A phenylalanine in a loop near the C-terminus marks the binding site on the target, UPF0102 protein ENR17_00985 from Bacteroidota. The site also takes in strands and loops bearing charged residues and a tryptophan. The binder is a nanobody (VHH), numbered sequentially along its chain. All structures and binding effects are computational predictions, with no experimental measurements behind them.

Target sequence: MPSNLETGKQGEQIATEFLEAKGWRIAERNWRAGRGEIDLIAWAEERLLVFVEVKTRAGDGFGGPEEAVDARKQDIMARTAGAYMEHIGYDWEIRFDIVAVLLKGDKVLEIRHVEDAFFPM

Starting nanobody: EVQLVESGGGLVQPGGSLRLSCAASGGTLRDSSVGWFRQAPGKEREFVAAIRTSSGVAAYADSVKGRFTISADNSKNTAYLQMNSLKPEDTAVYYCAKIHSTYNKDWGQGTLVTVSS

Modelled complex:
Amino acid sequence: MPSNLETGKQGEQIATEFLEAKGWRIAERNWRAGRGEIDLIAWAEERLLVFVEVKTRAGDGFGGPEEAVDARKQDIMARTAGAYMEHIGYDWEIRFDIVAVLLKGDKVLEIRHVEDAFFPM
Amino acid sequence: EVQLVESGGGLVQPGGSLRLSCAASGGTLRDSSVGWFRQAPGKEREFVAAIRTSSGVAAYADSVKGRFTISADNSKNTAYLQMNSLKPEDTAVYYCAKIHSTYNKDWGQGTLVTVSS
């Protein structure tokens, strides 16, 4: 079985391909600013920039890999997203999403895309 | 930088209704997030509601869910806050904001809402 680090890398690649199959364009992977990191940054539309948290679970556990993003993580993501927007000079709409990937070995059991997981407040 | 002007505040009795408007100029609210925040005397500014102008998806603070409705009219470059079933604790200066990100907002000047007998 892959390690937790290898499972996370596999999950991020699967999420990338999943979003690209939706017609999204991936702008960044693992983009960092200050103490924050955003797993994927993607264009859903010309004026919609989406910051994506990828949640990966390995094994055959019950239930989906859905997890809420707690308030501290939301704040870190919001700060990091703001830094990215400044970096590229972007001033249109943003959204924060979760892509949850459940794996069994190298087999994808489920992908769940939670749009608008939280509002930037 | 967009300029935002709130209007519609005033004095209202408990149980009453008000509609706040937030008119934008010098920029557009289209394809952005717009929010309402409020600050009561001696308190920190707090979130009330926000809307994505492109999709109409909205979020509300728990204290106002079911009583307040945020909306936007892109053709008028204006956002609205319909406030129903008002309570004395809703008394505050209400601010509109164009939300670029959590820590980067363009703010209006505020409009006072007083809910009192």
């Amino acid at each position: 079985m892959p390690s937790n680090l290898e499972t996370g890398k596999q999950g991020e690649q699967i999420a990338t391909e999943f979003l690209e199959a939706k017609g999204w364009r991936i702008a960044e992977r693992n983009w960092r600013a200050g103490r924050g990191e955003i797993d994927l940054i993607a264009w859903a539309e010309e004026r919609l920039l989406v910051f994506v948290e990828v949640k990966t679970r390995a094994g055959d556990g019950f239930g989906g890999p859905e997890e809420a993003v707690d308030a501290r993580k939301q704040d870190i993501m919001a700060r990091t997203a703001g830094a990215y927007m400044e970096h590229i000079g972007y001033d249109w709409e943003i959204r924060f999403d979760i892509v949850a990937v459940l794996l069994k070995g190298d087999k994808v059991l489920e992908i769940r895309h939670v749009e608008d997981a939280f509002f930037p407040m | 930088e967009v300029q935002l002007v709130e209007s519609g505040g005033g004095l209202v009795q408990p149980g009453g209704s008000l509609r706040l408007s937030c008119a934008a100029s010098g920029g557009t609210l289209r394809d952005s997030s717009v929010g309402w925040f409020r600050q009561a005397p001696g308190k920190e500014r707090e979130f009330v509601a926000a809307i994505r102008t492109s999709s109409g998806v909205a979020a509300y603070a728990d204290s106002v869910k079911g009583r307040f409705t945020i909306s936007a009219d892109n053709s008028k470059n204006t956002a609205y806050l319909q406030m129903n079933s008002l309570k004395p604790e809703d008394t505050a200066v209400y601010y509109c904001a164009k939300i670029h990100s959590t820590y980067n907002k363009d703010w209006g000047q505020g409009t006072l809402v007083t809910v009192s007998s």

In the starting model, the binder's A50, R52, V57 and A59, all in CDR2, surround that phenylalanine, F119. R52 also forms a salt bridge with target D116, while CDR1 lies against target R47 and W92, and CDR3 reaches target D75, R79, D91 and M121. Each mutant is built on the incumbent, the best design so far, and compared with it. Replacements are always in the binder.

Should T28S/R52N/Y103R be adopted, the target is predicted to be held more weakly. The binder docks differently. In CDR1, S28 loses threonine's contact with target W92, and in CDR3, R103 trades hydrogen bonds to target D75 and R79 for a salt bridge with E45. The short, neutral N52 gives up arginine's contacts with target E93, I94, R95, D116 and F119 and only grazes E17 and A21, which suggests that an anchor has been lost.

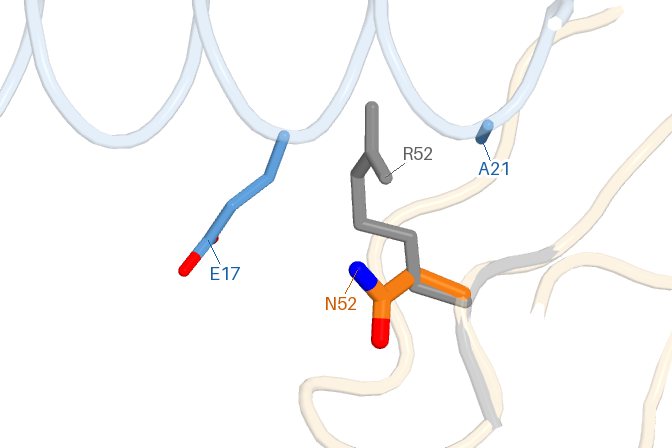
R52N near target E17 and A21, with the old binder laid onto the new pose (old side chain gray, new one orange, target residues blue). Throughout, dashed lines are the polar contacts of just the one model drawn; the text follows the consensus of the predictions, so the two can differ.

Following D31I/T102P/Y103R, the modelled complex shows severely impaired binding. No reliable pose emerges, so only the former contacts are known. Isoleucine cannot keep the salt bridge from CDR1 to target R47, and proline may distort CDR3 where T102 hydrogen-bonds to the backbone of target M121.

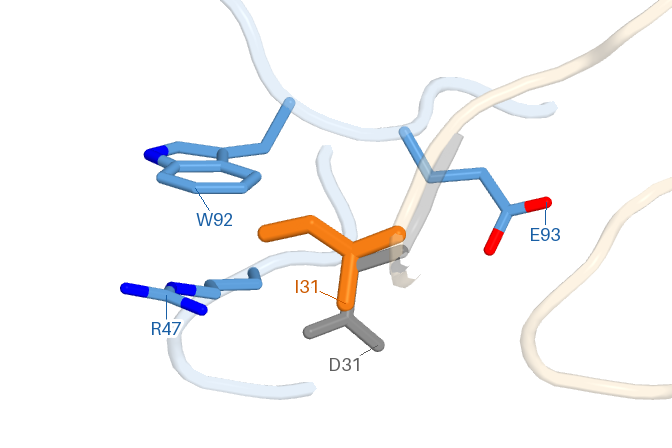
D31I with target R47, W92 and E93, the mutant laid onto the earlier pose.

Scored against the incumbent, D31E/A50W/R52D is judged far worse in predicted binding. Its placement is uncertain. E31 keeps its charge, but D52 would put an acid beside target E93 and D116, and tryptophan may not fit where the small A50 meets target F119.

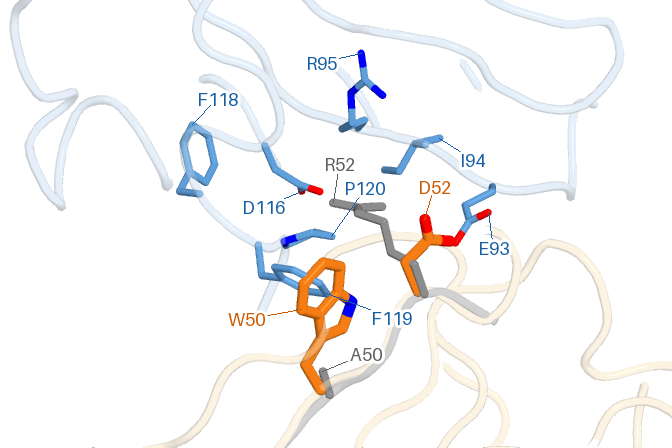
R52D and A50W with target E93, I94, R95, D116 and F119, the mutant laid onto the earlier pose.

With S33A/V57T/I99L, the target is expected to be held much more weakly. A33 in CDR1 and L99 in CDR3 gain contact with target F119, while the more polar T57 largely loses it. Binder K98 gains a salt bridge to target D91, and binder Y103 loses its hydrogen bond to D75. These mixed changes do not explain so large a decline.

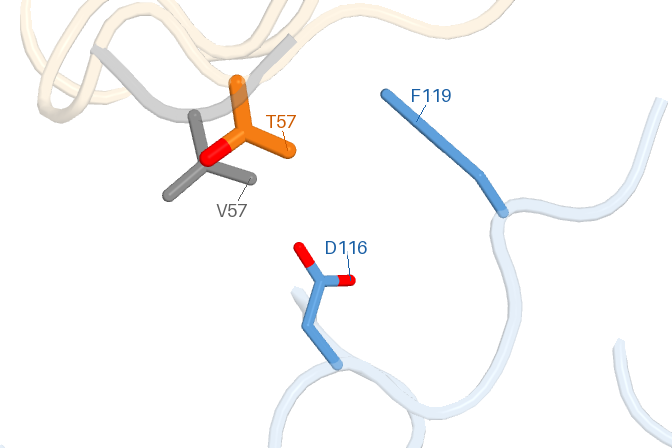
V57T with target D116 and F119.

Following S33M/H100Y, computed binding is impaired. M33 reaches target F119, P120 and M121, and Y100 in CDR3 exchanges histidine's hydrogen bond to target D91 for contact with W92. Binder T28 and D31 lose their hold on target W92 and R47, respectively, so the added nonpolar contact may come at the expense of fit elsewhere.

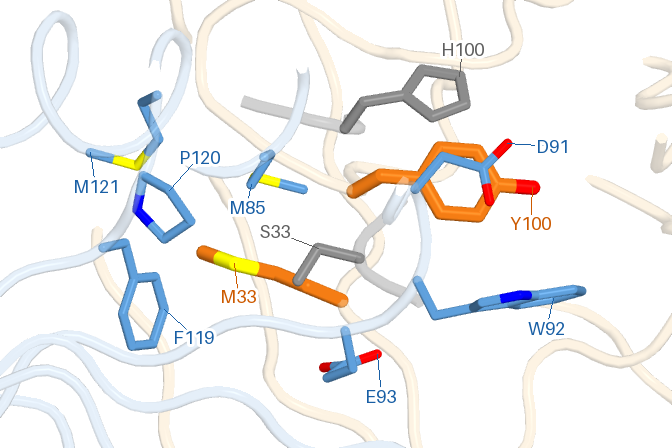
H100Y and S33M with target D91, W92, F119, P120 and M121.

The D31N/S32G/S101T mutant scores far below the incumbent in predicted binding. The model cannot place it reliably. Both serines had only marginal target contacts. Removing the charge that pairs with target R47, or loosening CDR1 with glycine, could contribute.

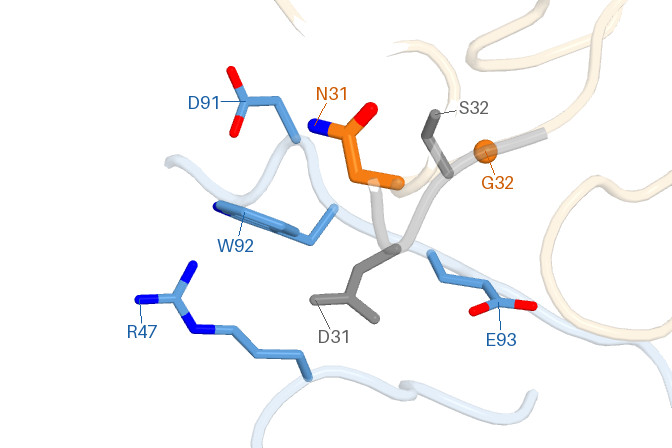
D31N and S32G with target R47, D91, W92 and E93.

Should D31F/R52L/K98Y be adopted, a much weaker hold is predicted. No dependable complex forms in the model. K98, in CDR3, had no lasting target contact, but the other replacements remove the salt bridges to target R47 and D116. Hydrophobic side chains are probably poor partners for these charges.

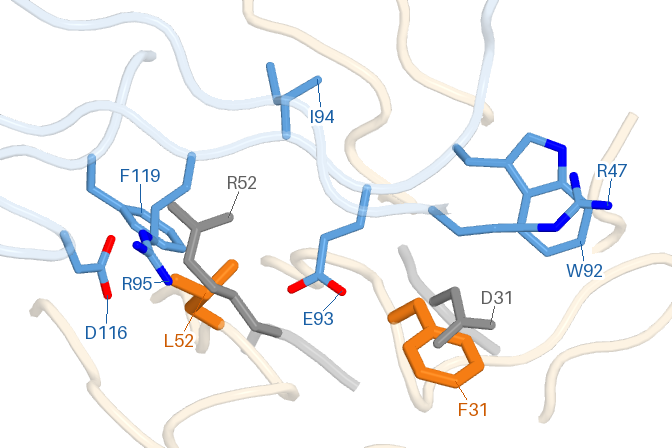
R52L and D31F with target R47, W92, E93, D116 and F119.

Following D31I/H100Y, the modelled complex shows impaired binding. I31 loses target R47 and W92 and only brushes E93. Y100 rests against target W92 and forms a backbone hydrogen bond with I94. Binder R52, however, loses its own bond to I94 and sits close to the like-charged target R95, which may offset that gain.

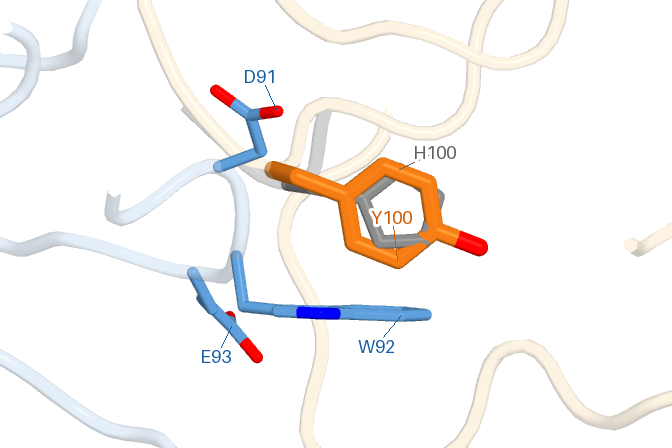
H100Y with target D91, W92 and E93, the old binder laid onto the new pose.

Against the incumbent, S32G/A50T/S54V is judged far worse in computed binding. The pose is unresolved. In CDR2, valine cannot reproduce the hydrogen bond from S54 to target E93, and the branched T50 may crowd target F119.

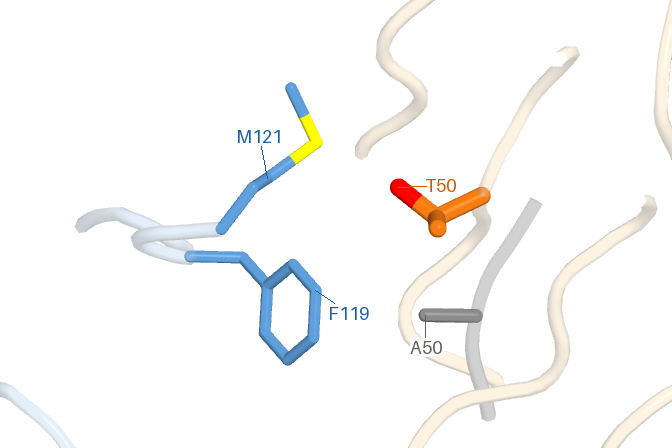
A50T with target F119 and M121.

With H100Y/Y103R, the target is predicted to be held more tightly. The pose shifts: Y100 gives up target D91 for a backbone hydrogen bond with I94, and R103 leaves target D75 and R79 to form salt bridges with E86 and D91. Binder S33 gains target F119, and binder S101 gains M85 and I94. Pairing arginine with two acids plausibly helps outweigh the loss of the T28 and D31 contacts with target W92 and R47. Both replacements also occur in unsuccessful mutants, so context matters. The pair is carried forward as the incumbent.

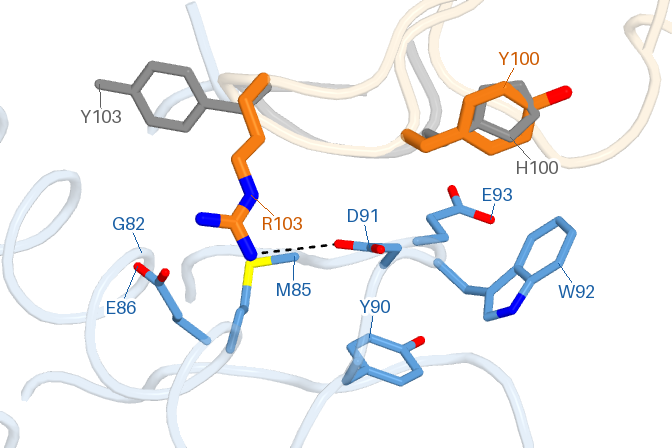
Y103R and H100Y with target M85, E86, D91, W92 and E93, the old binder laid onto the new pose.

Following V34I/T102P, predicted binding is impaired. Position 34, in CDR1, has no stable target contact with either side chain. P102 keeps target M121 and adds I94 and P120, so the contacts do not account for the decline, though loop strain is possible.

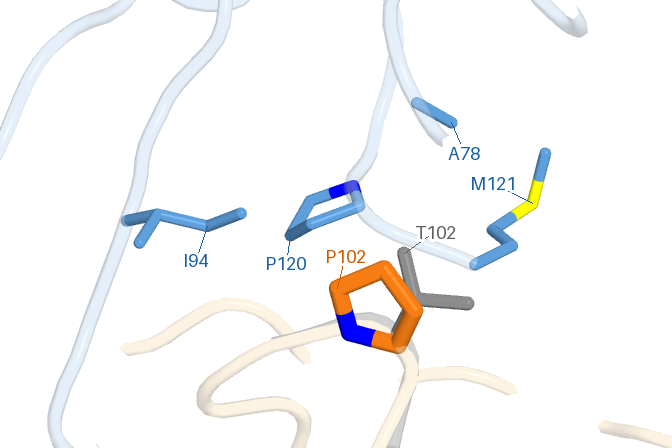
T102P with target A78, I94, P120 and M121.

The S33R/I51N mutant is judged far worse than the incumbent in modelled binding. R33 gains a salt bridge with target D116, but binder R52 loses target F119, and binder I99 and T102 lose P120 and M121, respectively. The arginines may compete for space. N51, in CDR2, loses only a faint contact with F119, but could disturb the nanobody's own packing.

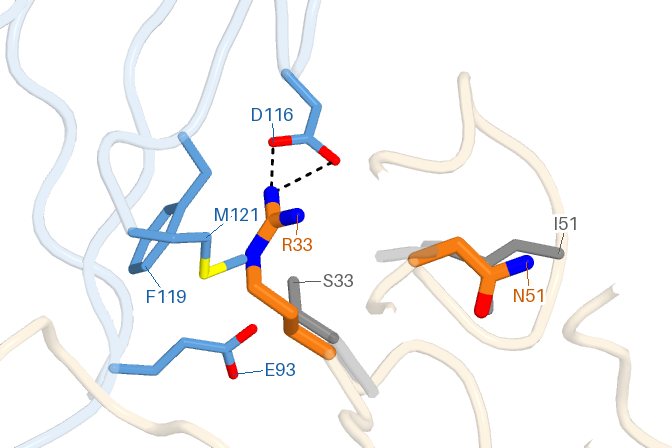
S33R and I51N with target E93, D116, F119 and M121.

Should D31I/S33M/V57L be adopted, the expected hold on the target is much weaker. I31 makes only glancing contacts where D31 had no steady ones, and L57 stays on target F119. M33 again spreads over target F119, P120 and M121, while binder I99 loses P120. This rearrangement seems too modest to explain the drop.

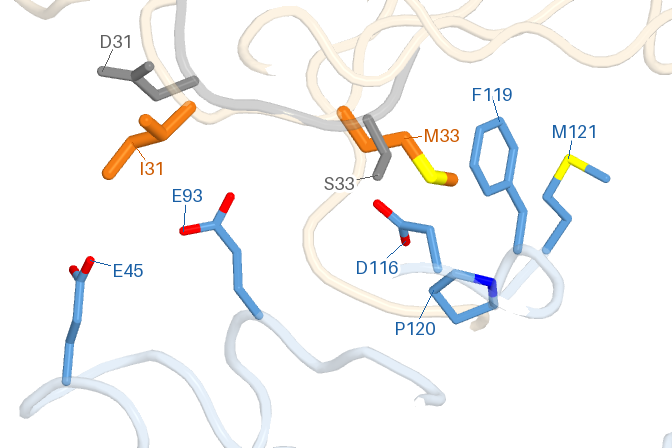
S33M and D31I with target E45, E93, F119, P120 and M121.

Following R52K/R103T, computed binding is severely impaired. The mutant has no trustworthy pose. Threonine cannot keep the salt bridges to target E86 and D91. Lysine retains the charge at 52 but lacks arginine's broad guanidinium group, which may be needed to bridge target E93 and D116.

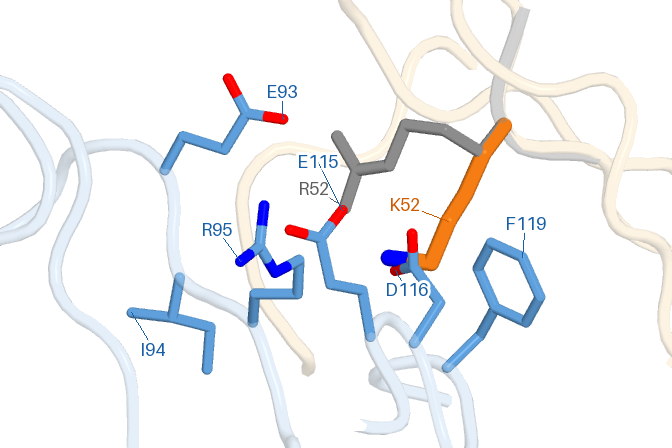
R52K with target E93, R95, D116 and F119, the mutant laid onto the earlier pose.

Scored against the incumbent, S33Y/A59S/R103I is predicted to bind far worse. Y33 hydrogen-bonds to target D116, but binder R52 loses its E93 salt bridge and its F119 contact, suggesting displacement by the ring. S59 also loses target F119, and I103 touches target D91 with no charge to pair with it.

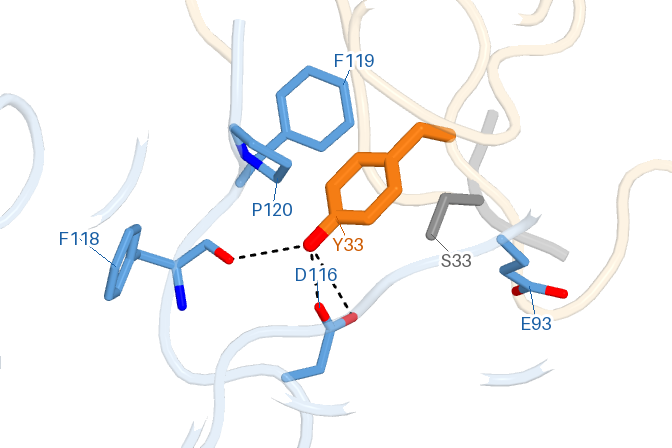
S33Y with target E93, D116, F119 and P120.

With S32F/S33V/R52L, the target is expected to be held much more weakly. No credible docking is found. L52 cannot form the salt bridges to target E93 and D116, and the enlarged CDR1 side chains may fit poorly beside E93 and F119.

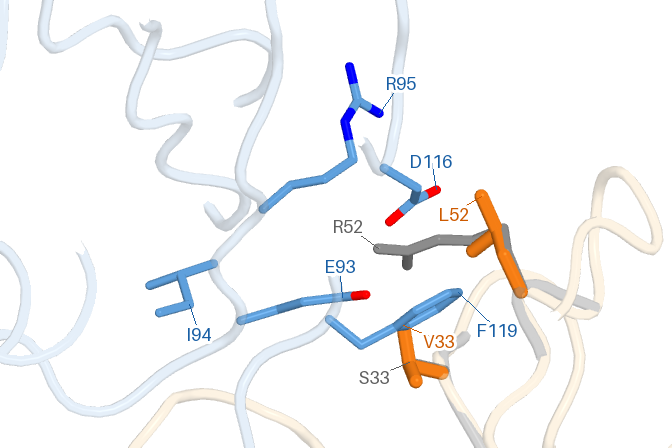
R52L and S33V with target E93, D116 and F119, the mutant laid onto the earlier pose.

Following S33G/A50S/Y100H, modelled binding is severely impaired. The pose is again uncertain. Glycine removes one side chain that meets target F119, and serine makes another more polar, which may weaken the packing around that ring. The effect of restoring histidine at 100 cannot be separated from these.

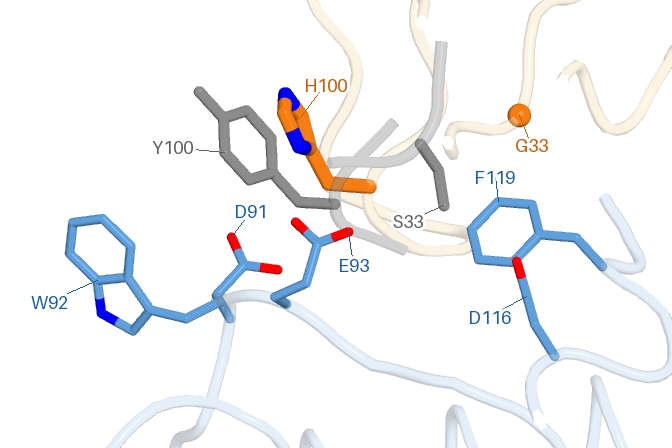
Y100H and S33G with target D91, W92, E93, D116 and F119.

Against the incumbent, Y100W/S101D/N104V is judged better in predicted binding. The pose shifts, and W100, in place of tyrosine's backbone bond, contacts target M85, E93, I94, F119 and P120 and hydrogen-bonds to E93. A large indole with a hydrogen-bond donor suits this mostly nonpolar patch with an acidic edge. Binder T28 and D31 regain target W92 and R47, although binder S33, I99 and T102 lose contacts and R103 no longer forms its salt bridges.

The other two replacements, also in CDR3, look less favorable: D101 gives up target M85 and I94 and lies near the like-charged D91, and V104 loses a hydrogen bond to the D91 backbone. Tryptophan is thus the likeliest source of the gain, though it is not tested alone. All three are carried forward.

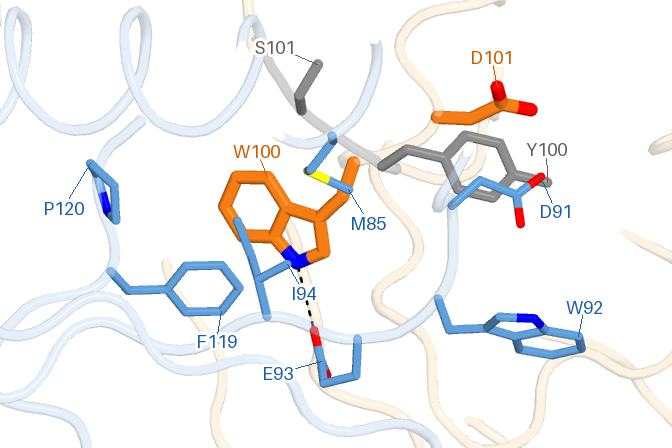
Y100W and S101D with target M85, D91, E93, I94, F119 and P120, the old binder laid onto the new pose.

Should I51L/I99V/R103L be adopted, the target is predicted to be held more weakly. The replaced residues change little: position 51 still skims target F119, position 99 keeps M121, and position 103 remains peripheral. The pose shifts, however, and binder W100 loses target E93 and moves toward D91 and W92, which may explain the decline.

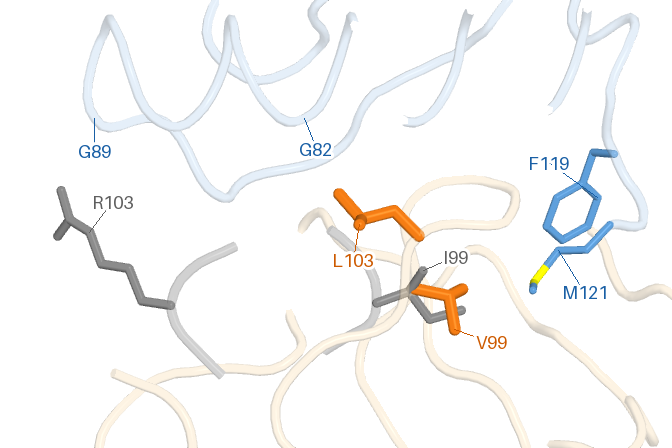
I99V and R103L with target G82, G89, F119 and M121.

The best design overall carries H100W/S101D/Y103R/N104V relative to the start. It is predicted to bind better than the starting nanobody, with moderate confidence in the modelled interface.

Final nanobody: EVQLVESGGGLVQPGGSLRLSCAASGGTLRDSSVGWFRQAPGKEREFVAAIRTSSGVAAYADSVKGRFTISADNSKNTAYLQMNSLKPEDTAVYYCAKIWDTRVKDWGQGTLVTVSS

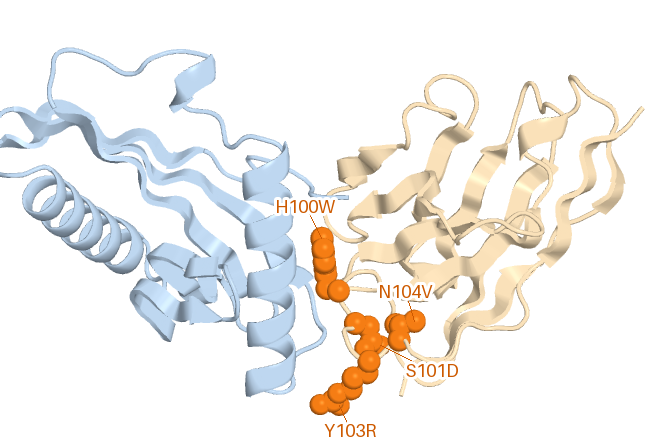
The whole final complex, with the target pale blue, the binder pale orange and side chains that differ from the start shown as orange spheres.

The predictions favor a binder that encloses target F119 and pairs with the nearby acids, although no replacement is tested singly. Binder position 52 favors arginine, which bridges target E93 and D116 while lying against F119; every mutant that replaces it fares worse, even with lysine. Position 100 favors tryptophan, spanning target M85, I94, F119 and P120 and bonding to E93. Alanines at binder positions 50 and 59 complete the packing on F119, and binder F47 and I99 cover target M121.

At the edge, the models favor binder T28 on target W92 and binder D31 opposite R47, though one improvement occurs without these contacts. Arginine at 103 can pair with target E86 and D91, but that depends on the pose. The predictions argue against replacing the binder's small S33, enlarging A50, placing proline at 102, or adding contacts that displace R52 or W100.